A lone tyrosine, on a loop beside a helical stretch bearing both charged and nonpolar side chains, marks this site on a cysteine-rich CPCC domain-containing protein from the Terrabacteria group.

Target sequence: MTSPTSSTDPSGRQGYSCPSCGYLTLRARAMYEICQVCGWEDTGQGDEDADEYRGGPNRVTLTEARENFRAIGASEERLLGQVRPPKDSEIPDHGR

Starting antibody Fv: VH: QVQLVQSGAEVKKPGASVKVSCKAFGYTFTKYTIHWVRQAPGQGLEWVGWIYAKSGTTNYAQKFQGRVTMTRDTSISTAYMELSRLRSDDTAVYYCARLVLRDYPEDNGAYWGQGTMVTVSS VL: DIQMTQSPSSVSASVGDRVTIACRASQSVSIYLNWYQQRPGKAPQLLIYAATNLASGVPSRFSGSGSGTDFTLTINSLQPEDFATYYCQQGAGLSYTFGGGTKLEIK

Every structure and outcome here comes from computation, and no affinity has been measured. Binder residues carry HC (heavy chain) or LC (light chain) and are numbered sequentially along each chain; residues without a prefix are the target's.

At the start, HC Trp50 and HC Tyr52 rest against Ile72, HC Asp107 pairs with Arg70, and CDR-L1 reaches Tyr23, Pro86 and Ile91. Each design is compared with the parent sequence, the best so far.

What does HC T57Y do in CDR-H2?

Prediction: The modelled interaction gets stronger, and this becomes the parent sequence. HC Thr57 hydrogen-bonds to Glu77; tyrosine gives up that bond but lies against both Glu77 and Leu80, while HC Tyr52 gains packing with Asn68. Covering the nonpolar leucine probably outweighs the lost bond.

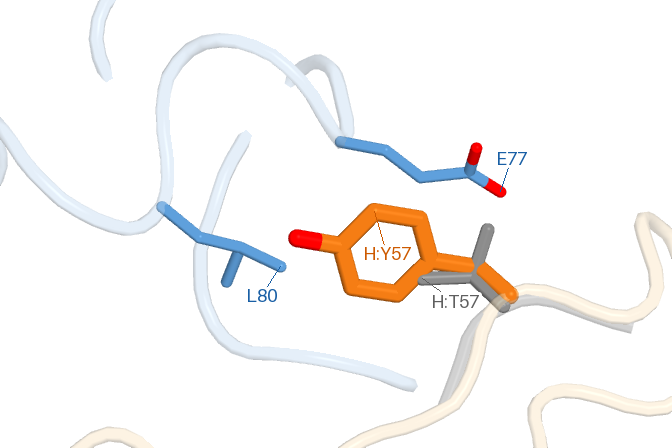
HC T57Y beside Glu77 and Leu80, with the old side chain gray, the new one orange and target residues blue. Here and below, any dashes link polar atoms that lie close in one sampled model; the description keeps to bonds found in a majority of the models.

How does HC T33I/Y57T fare with LC L94T?

Prediction: It ranks far worse, with no reliable placement on the target. HC Tyr57 and LC Leu94 both cover Leu80 in the parent sequence, while HC Thr33 grazes Ala71 and Ile72. Uncovering Leu80 or crowding the helix could be responsible.

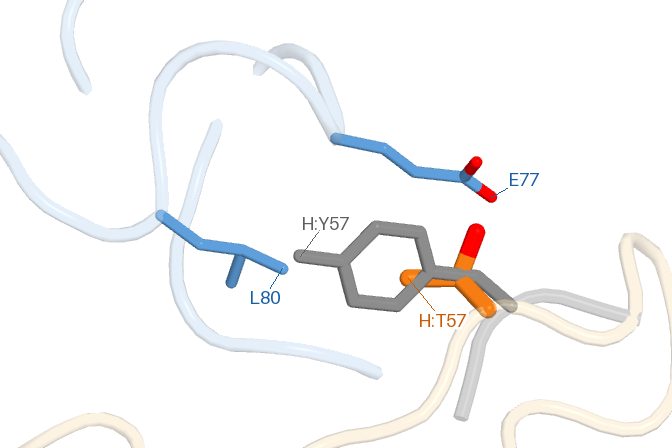
HC Y57T beside Glu77 and Leu80.

What about HC T33L/S55K/R102V, one mutation in each heavy-chain CDR?

Prediction: This is a much poorer predicted binder, and its docking is uncertain. It removes the HC Ser55 hydroxyl that bonds to Glu77 and the HC Arg102 side chain lying against Gly73, and again enlarges HC Thr33. These effects cannot be separated.

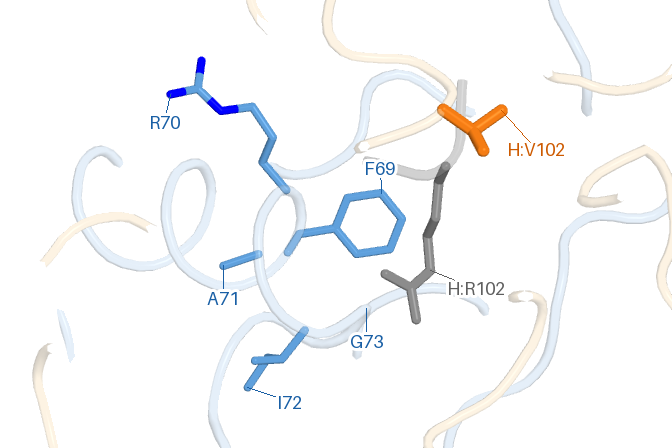
HC R102V overlaid on the parent pose, near Phe69, Arg70 and Gly73.

What follows from HC S55H/D103W plus LC A92L?

Prediction: The design is predicted to bind far worse, and no dependable complex emerges. HC Ser55 at Glu77, HC Asp103 at the edge of Tyr23 and LC Ala92 on Pro85 all grow, so crowding is plausible.

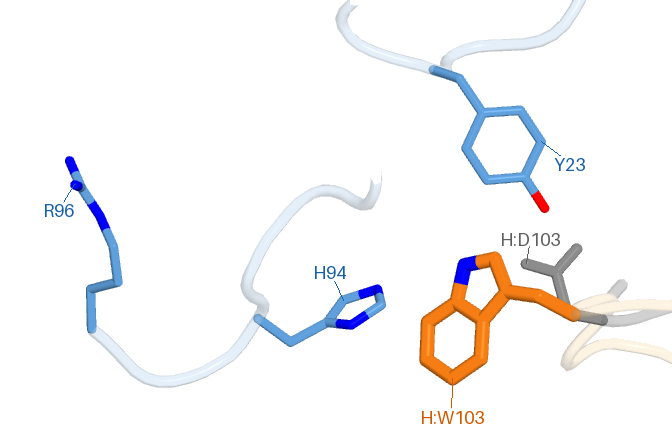
HC D103W near Tyr23, His94 and Arg96.

Where does HC Y57H/L101E/D107P rank?

Prediction: Far worse, with no trustworthy pose. The ring over Leu80 shrinks, and Arg70 loses two CDR-H3 partners, the packing of HC Leu101 and the charge of HC Asp107. Proline may also distort that loop.

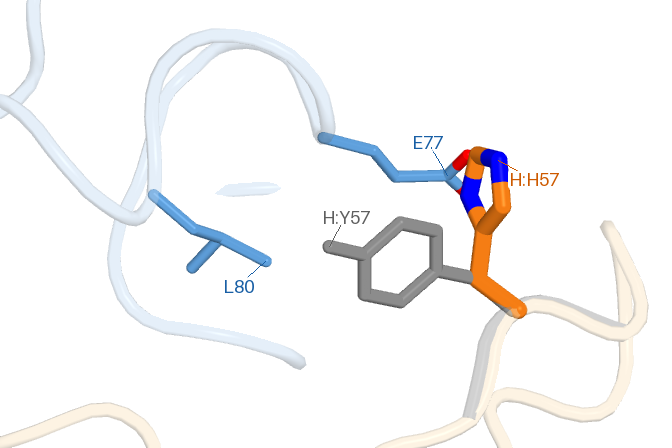
HC Y57H overlaid on the parent pose, with Glu77 and Leu80.

What happens with HC Y57V/L101Y?

Prediction: The modelled interaction gets much weaker. HC Val57 still meets Glu77 but falls short of Leu80, while HC Tyr101 keeps Arg70 and adds Gly73. Farther away, LC Ser30 switches its hydrogen bond from Pro86 to Asp88, and LC Tyr32 leaves Pro85, suggesting that the Fv sits differently.

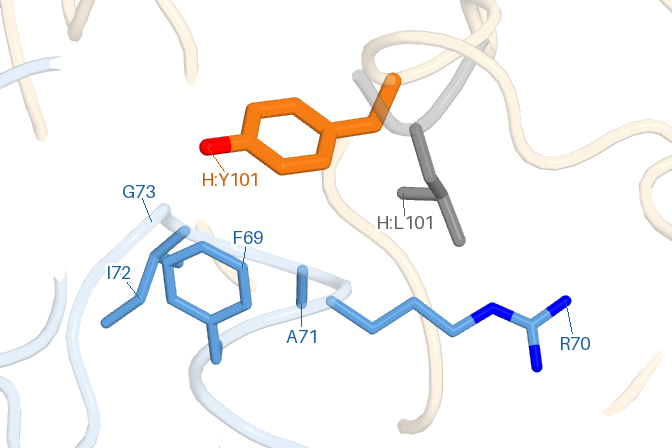
HC L101Y beside the target stretch from Phe69 to Gly73.

How does HC Y32N/Y104D/D107Y compare?

Prediction: It is predicted to be neutral, so the parent sequence stays. Two CDR-H3 positions trade roles, with HC Asp104 now forming the salt bridge to Arg70 and HC Tyr107 packing against it, which may explain the tie. HC residue 32 remains peripheral, and LC Tyr32 loses its bond to Tyr23.

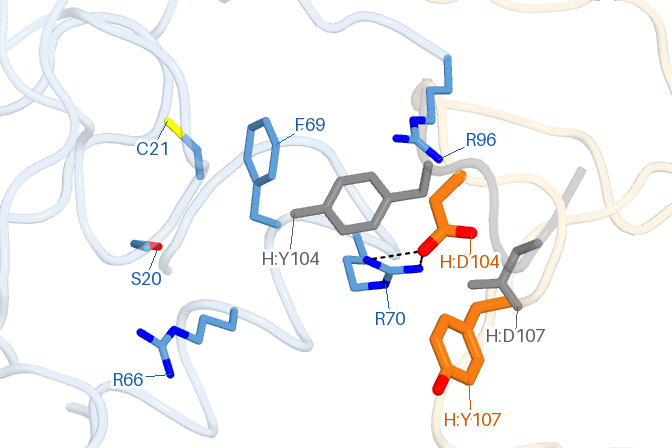
HC Y104D/D107Y near Cys21, Phe69 and Arg70.

What is the effect of HC W50K/S55N/D103M?

Prediction: The set is predicted to be strongly deleterious, leaving the pose unresolved. HC Trp50 covers Ile72 and Leu80, a greasy surface that should suit lysine poorly. The mutations at HC Ser55, which bonds to Glu77, and HC Asp103, near Tyr23, may contribute too.

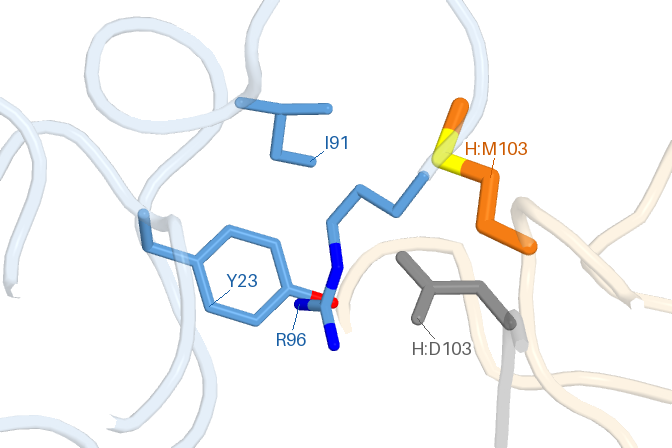
HC D103M overlaid on the parent pose, with Tyr23, Ile91 and Arg96.

And HC Y32R/K54R/P105D?

Prediction: This design ranks worse. HC Arg54 keeps the salt bridge to Glu67 but lacks lysine's hydrogen bond to Asn68, and neither HC Arg32 nor HC Asp105 holds a lasting contact. The missing bond may matter, although CDR-H3 gains contacts with Tyr23.

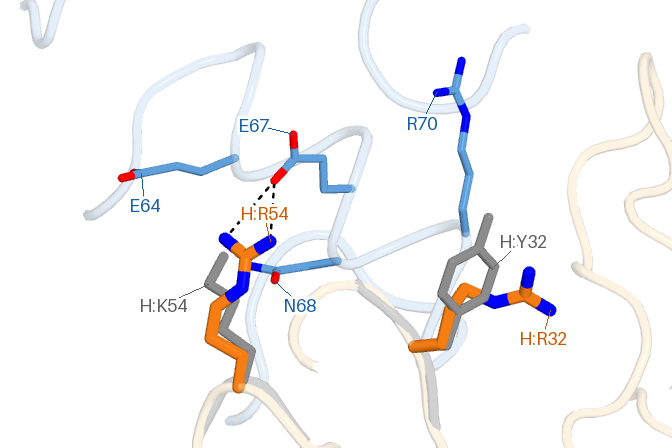
HC Y32R/K54R near Glu64, Glu67, Asn68 and Arg70.

What does HC L101I do alone?

Prediction: The ranking is about unchanged, and the mutation is not kept. Leucine leans on Arg70, whereas isoleucine only brushes it, so close packing here seems to contribute little.

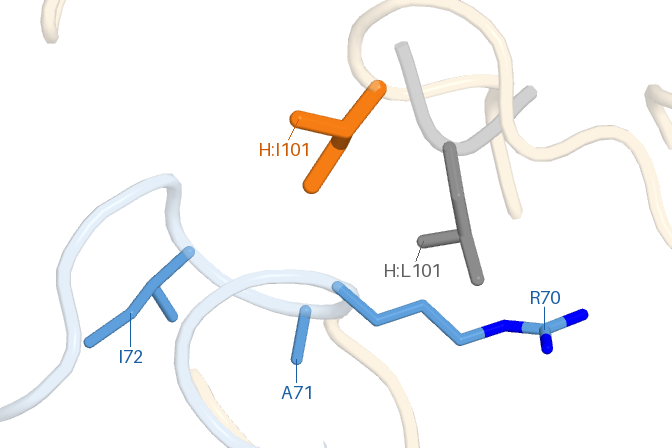
HC L101I beside Arg70, Ala71 and Ile72.

What does HC Y52S do alone?

Prediction: It is predicted to bind far worse, with no credible pose. HC Tyr52 hydrogen-bonds to Asn68 and spreads its ring over Asn68, Ala71 and Ile72. Serine is presumably too short to do either, which points to this tyrosine as an anchor on the helix.

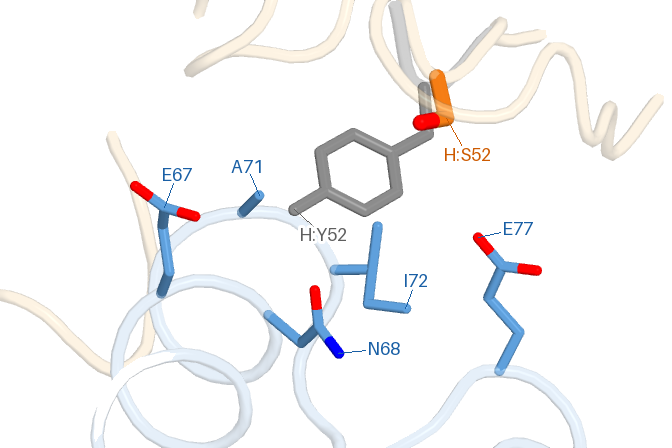
HC Y52S overlaid on the parent pose, with Asn68, Ala71 and Ile72.

How does HC D107N fare with LC I31H?

Prediction: It is a better predicted binder, and both mutations carry forward. LC Ile31 touches only Ile91; histidine keeps that contact and adds packing and a hydrogen bond with Tyr23. HC Asn107 abandons the Arg70 salt bridge. The polar ring is the likelier source of the gain, though neither mutation is tested alone.

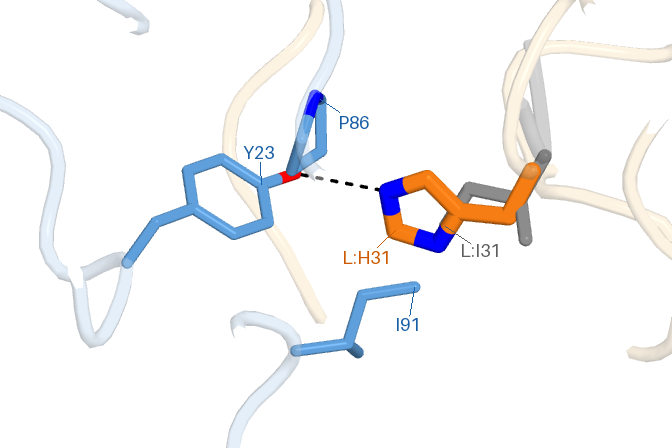
LC I31H among Tyr23, Pro86 and Ile91.

What follows from HC Y52N/Y104F?

Prediction: The pair ranks far worse and cannot be placed reliably. HC Tyr104, now against Tyr23, sheds only a hydroxyl, whereas HC Tyr52 loses the ring that covers the helix. Given HC Y52S, the ring is the main suspect.

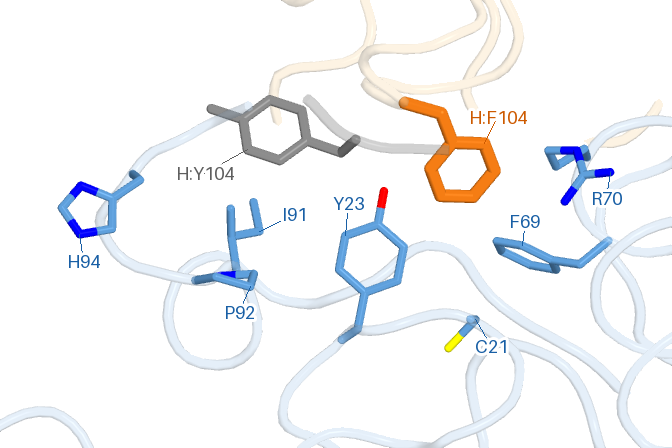
HC Y104F near Cys21, Tyr23 and Pro92.

What happens with HC D103G/E106S plus LC L94I?

Prediction: The combination is predicted to be beneficial and becomes the parent sequence. HC Asp103 has by now taken up a salt bridge with Arg70; glycine trades it for a backbone hydrogen bond to Tyr23. HC Tyr104 gains a backbone bond with Cys21 and packing with Gly22, and LC Tyr32 settles against Tyr23. HC residue 106 has no stable contact before or after, and LC Ile94 stays on Leu80. CDR-H3 appears to fit the target loop more closely, but no single mutation can be credited.

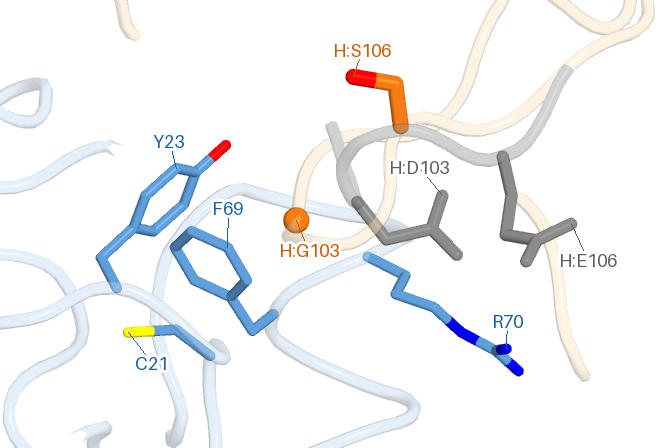
HC D103G/E106S near Cys21, Tyr23, Phe69 and Arg70.

What does the reversion HC G103D show?

Prediction: The modelled interaction holds about level, and glycine stays. Aspartate lies against Arg70 instead of bonding to Tyr23, while HC Tyr104 exchanges its Cys21 and Gly22 contacts for Ile91 packing and a bond to the Pro92 backbone. The previous gain therefore probably owes more to HC E106S, LC L94I or both.

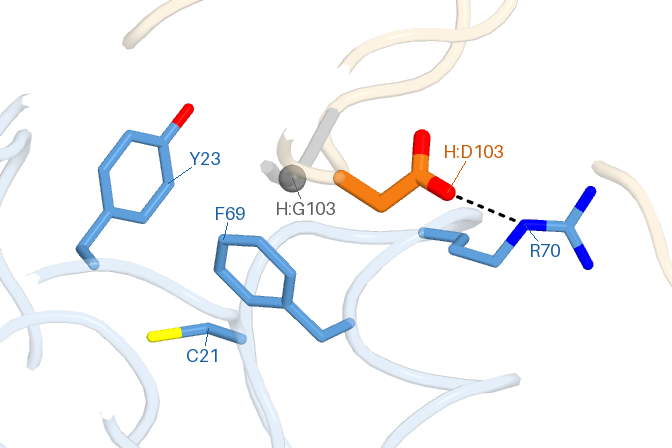
HC G103D near Cys21, Tyr23, Phe69 and Arg70.

How does LC A92M in CDR-L3 compare?

Prediction: It is a poorer predicted binder. Both side chains meet Pro85, but the Fv shifts. Despite new packing elsewhere, HC Thr33 leaves Ala71, and HC Arg102 loses Phe69 and its backbone bond with Arg70. Methionine may need more room than this spot offers.

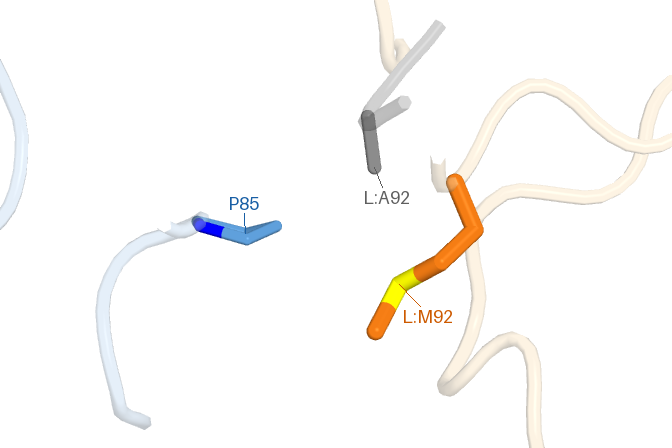
LC A92M beside Pro85.

What about HC Y32W with LC H31N?

Prediction: The modelled interaction gets weaker. LC Asn31 loses histidine's bond and packing with Tyr23 and only skims Ile91. HC residue 32 goes from grazing Ala71 to no lasting contact, and HC Arg102 loses its backbone bond with Arg70. Releasing Tyr23 is a likely cause, though the tryptophan may share the blame.

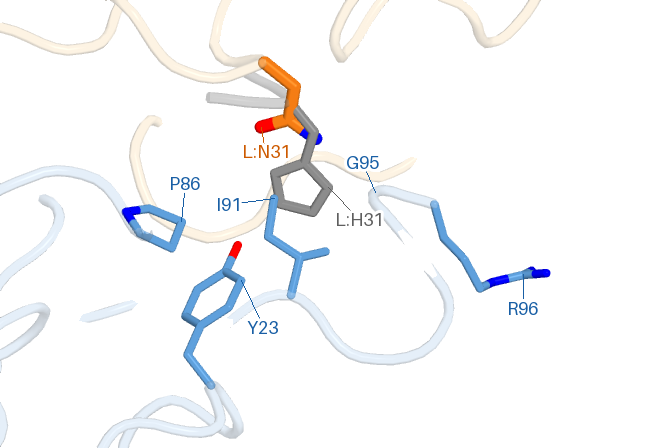
LC H31N near Tyr23, Pro86 and Ile91.

Where does HC Y52F/K54D/Y104K rank?

Prediction: It ranks far worse, and its pose is uncertain. HC Phe52 lacks the hydroxyl for Asn68, HC Asp54 would face the like charge of Glu67, and HC Lys104 removes the ring lying on Gly22, Tyr23 and Pro92. Any of these could hurt.

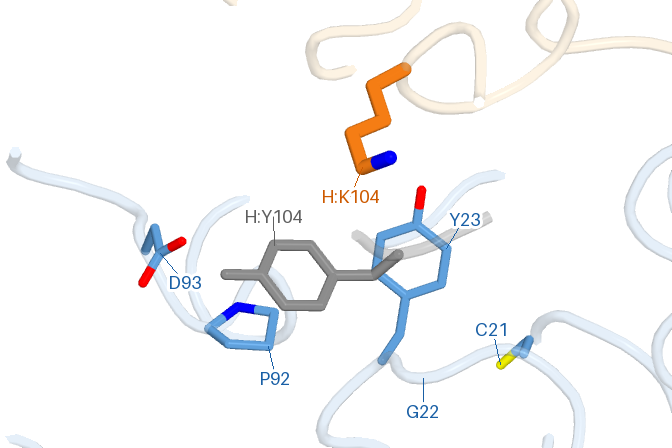
HC Y104K overlaid on the parent pose, with Cys21, Gly22, Tyr23 and Pro92.

Which design ranks best overall?

Prediction: The one carrying HC T57Y/D103G/E106S/D107N and LC I31H/L94I. It ranks far better than the start, and its interface is modelled with confidence.

Its sequence: VH: QVQLVQSGAEVKKPGASVKVSCKAFGYTFTKYTIHWVRQAPGQGLEWVGWIYAKSGYTNYAQKFQGRVTMTRDTSISTAYMELSRLRSDDTAVYYCARLVLRGYPSNNGAYWGQGTMVTVSS VL: DIQMTQSPSSVSASVGDRVTIACRASQSVSHYLNWYQQRPGKAPQLLIYAATNLASGVPSRFSGSGSGTDFTLTINSLQPEDFATYYCQQGAGISYTFGGGTKLEIK

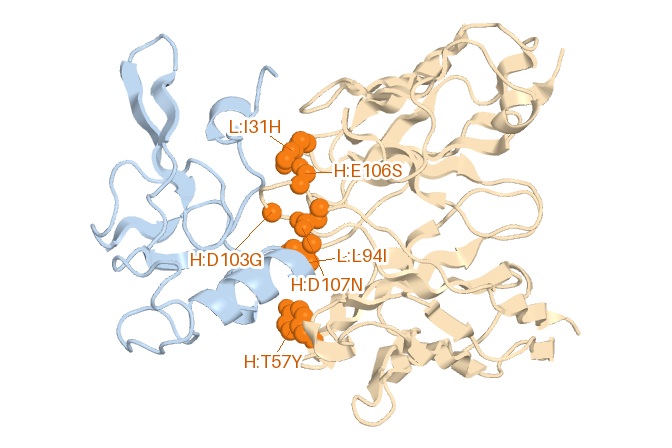
The whole final complex, with the target pale blue, the binder pale orange and side chains that differ from the start as orange spheres.

What does this target want from a binder?

The predictions favor aromatic cover for Ala71, Ile72 and Leu80. The evidence is clearest for HC Tyr52 and HC Tyr57, with HC Trp50 and an aliphatic LC residue 94 completing the patch. Around it, the best design pairs HC Lys54 with Glu67 and Asn68, and the small hydroxyl of HC Ser55 with Glu77, while HC Arg102 grips the helix end. At Tyr23, the predictions favor rings that can also hydrogen-bond: LC His31, alongside LC Tyr32 and HC Tyr104. A salt bridge to Arg70 appears dispensable.

They argue against shrinking HC Tyr52 or enlarging LC Ala92. More tentatively, since these mutations come only in combinations, they also disfavor bulk at HC residues 33 and 55, a charge at HC residue 50 and an acid at HC residue 54.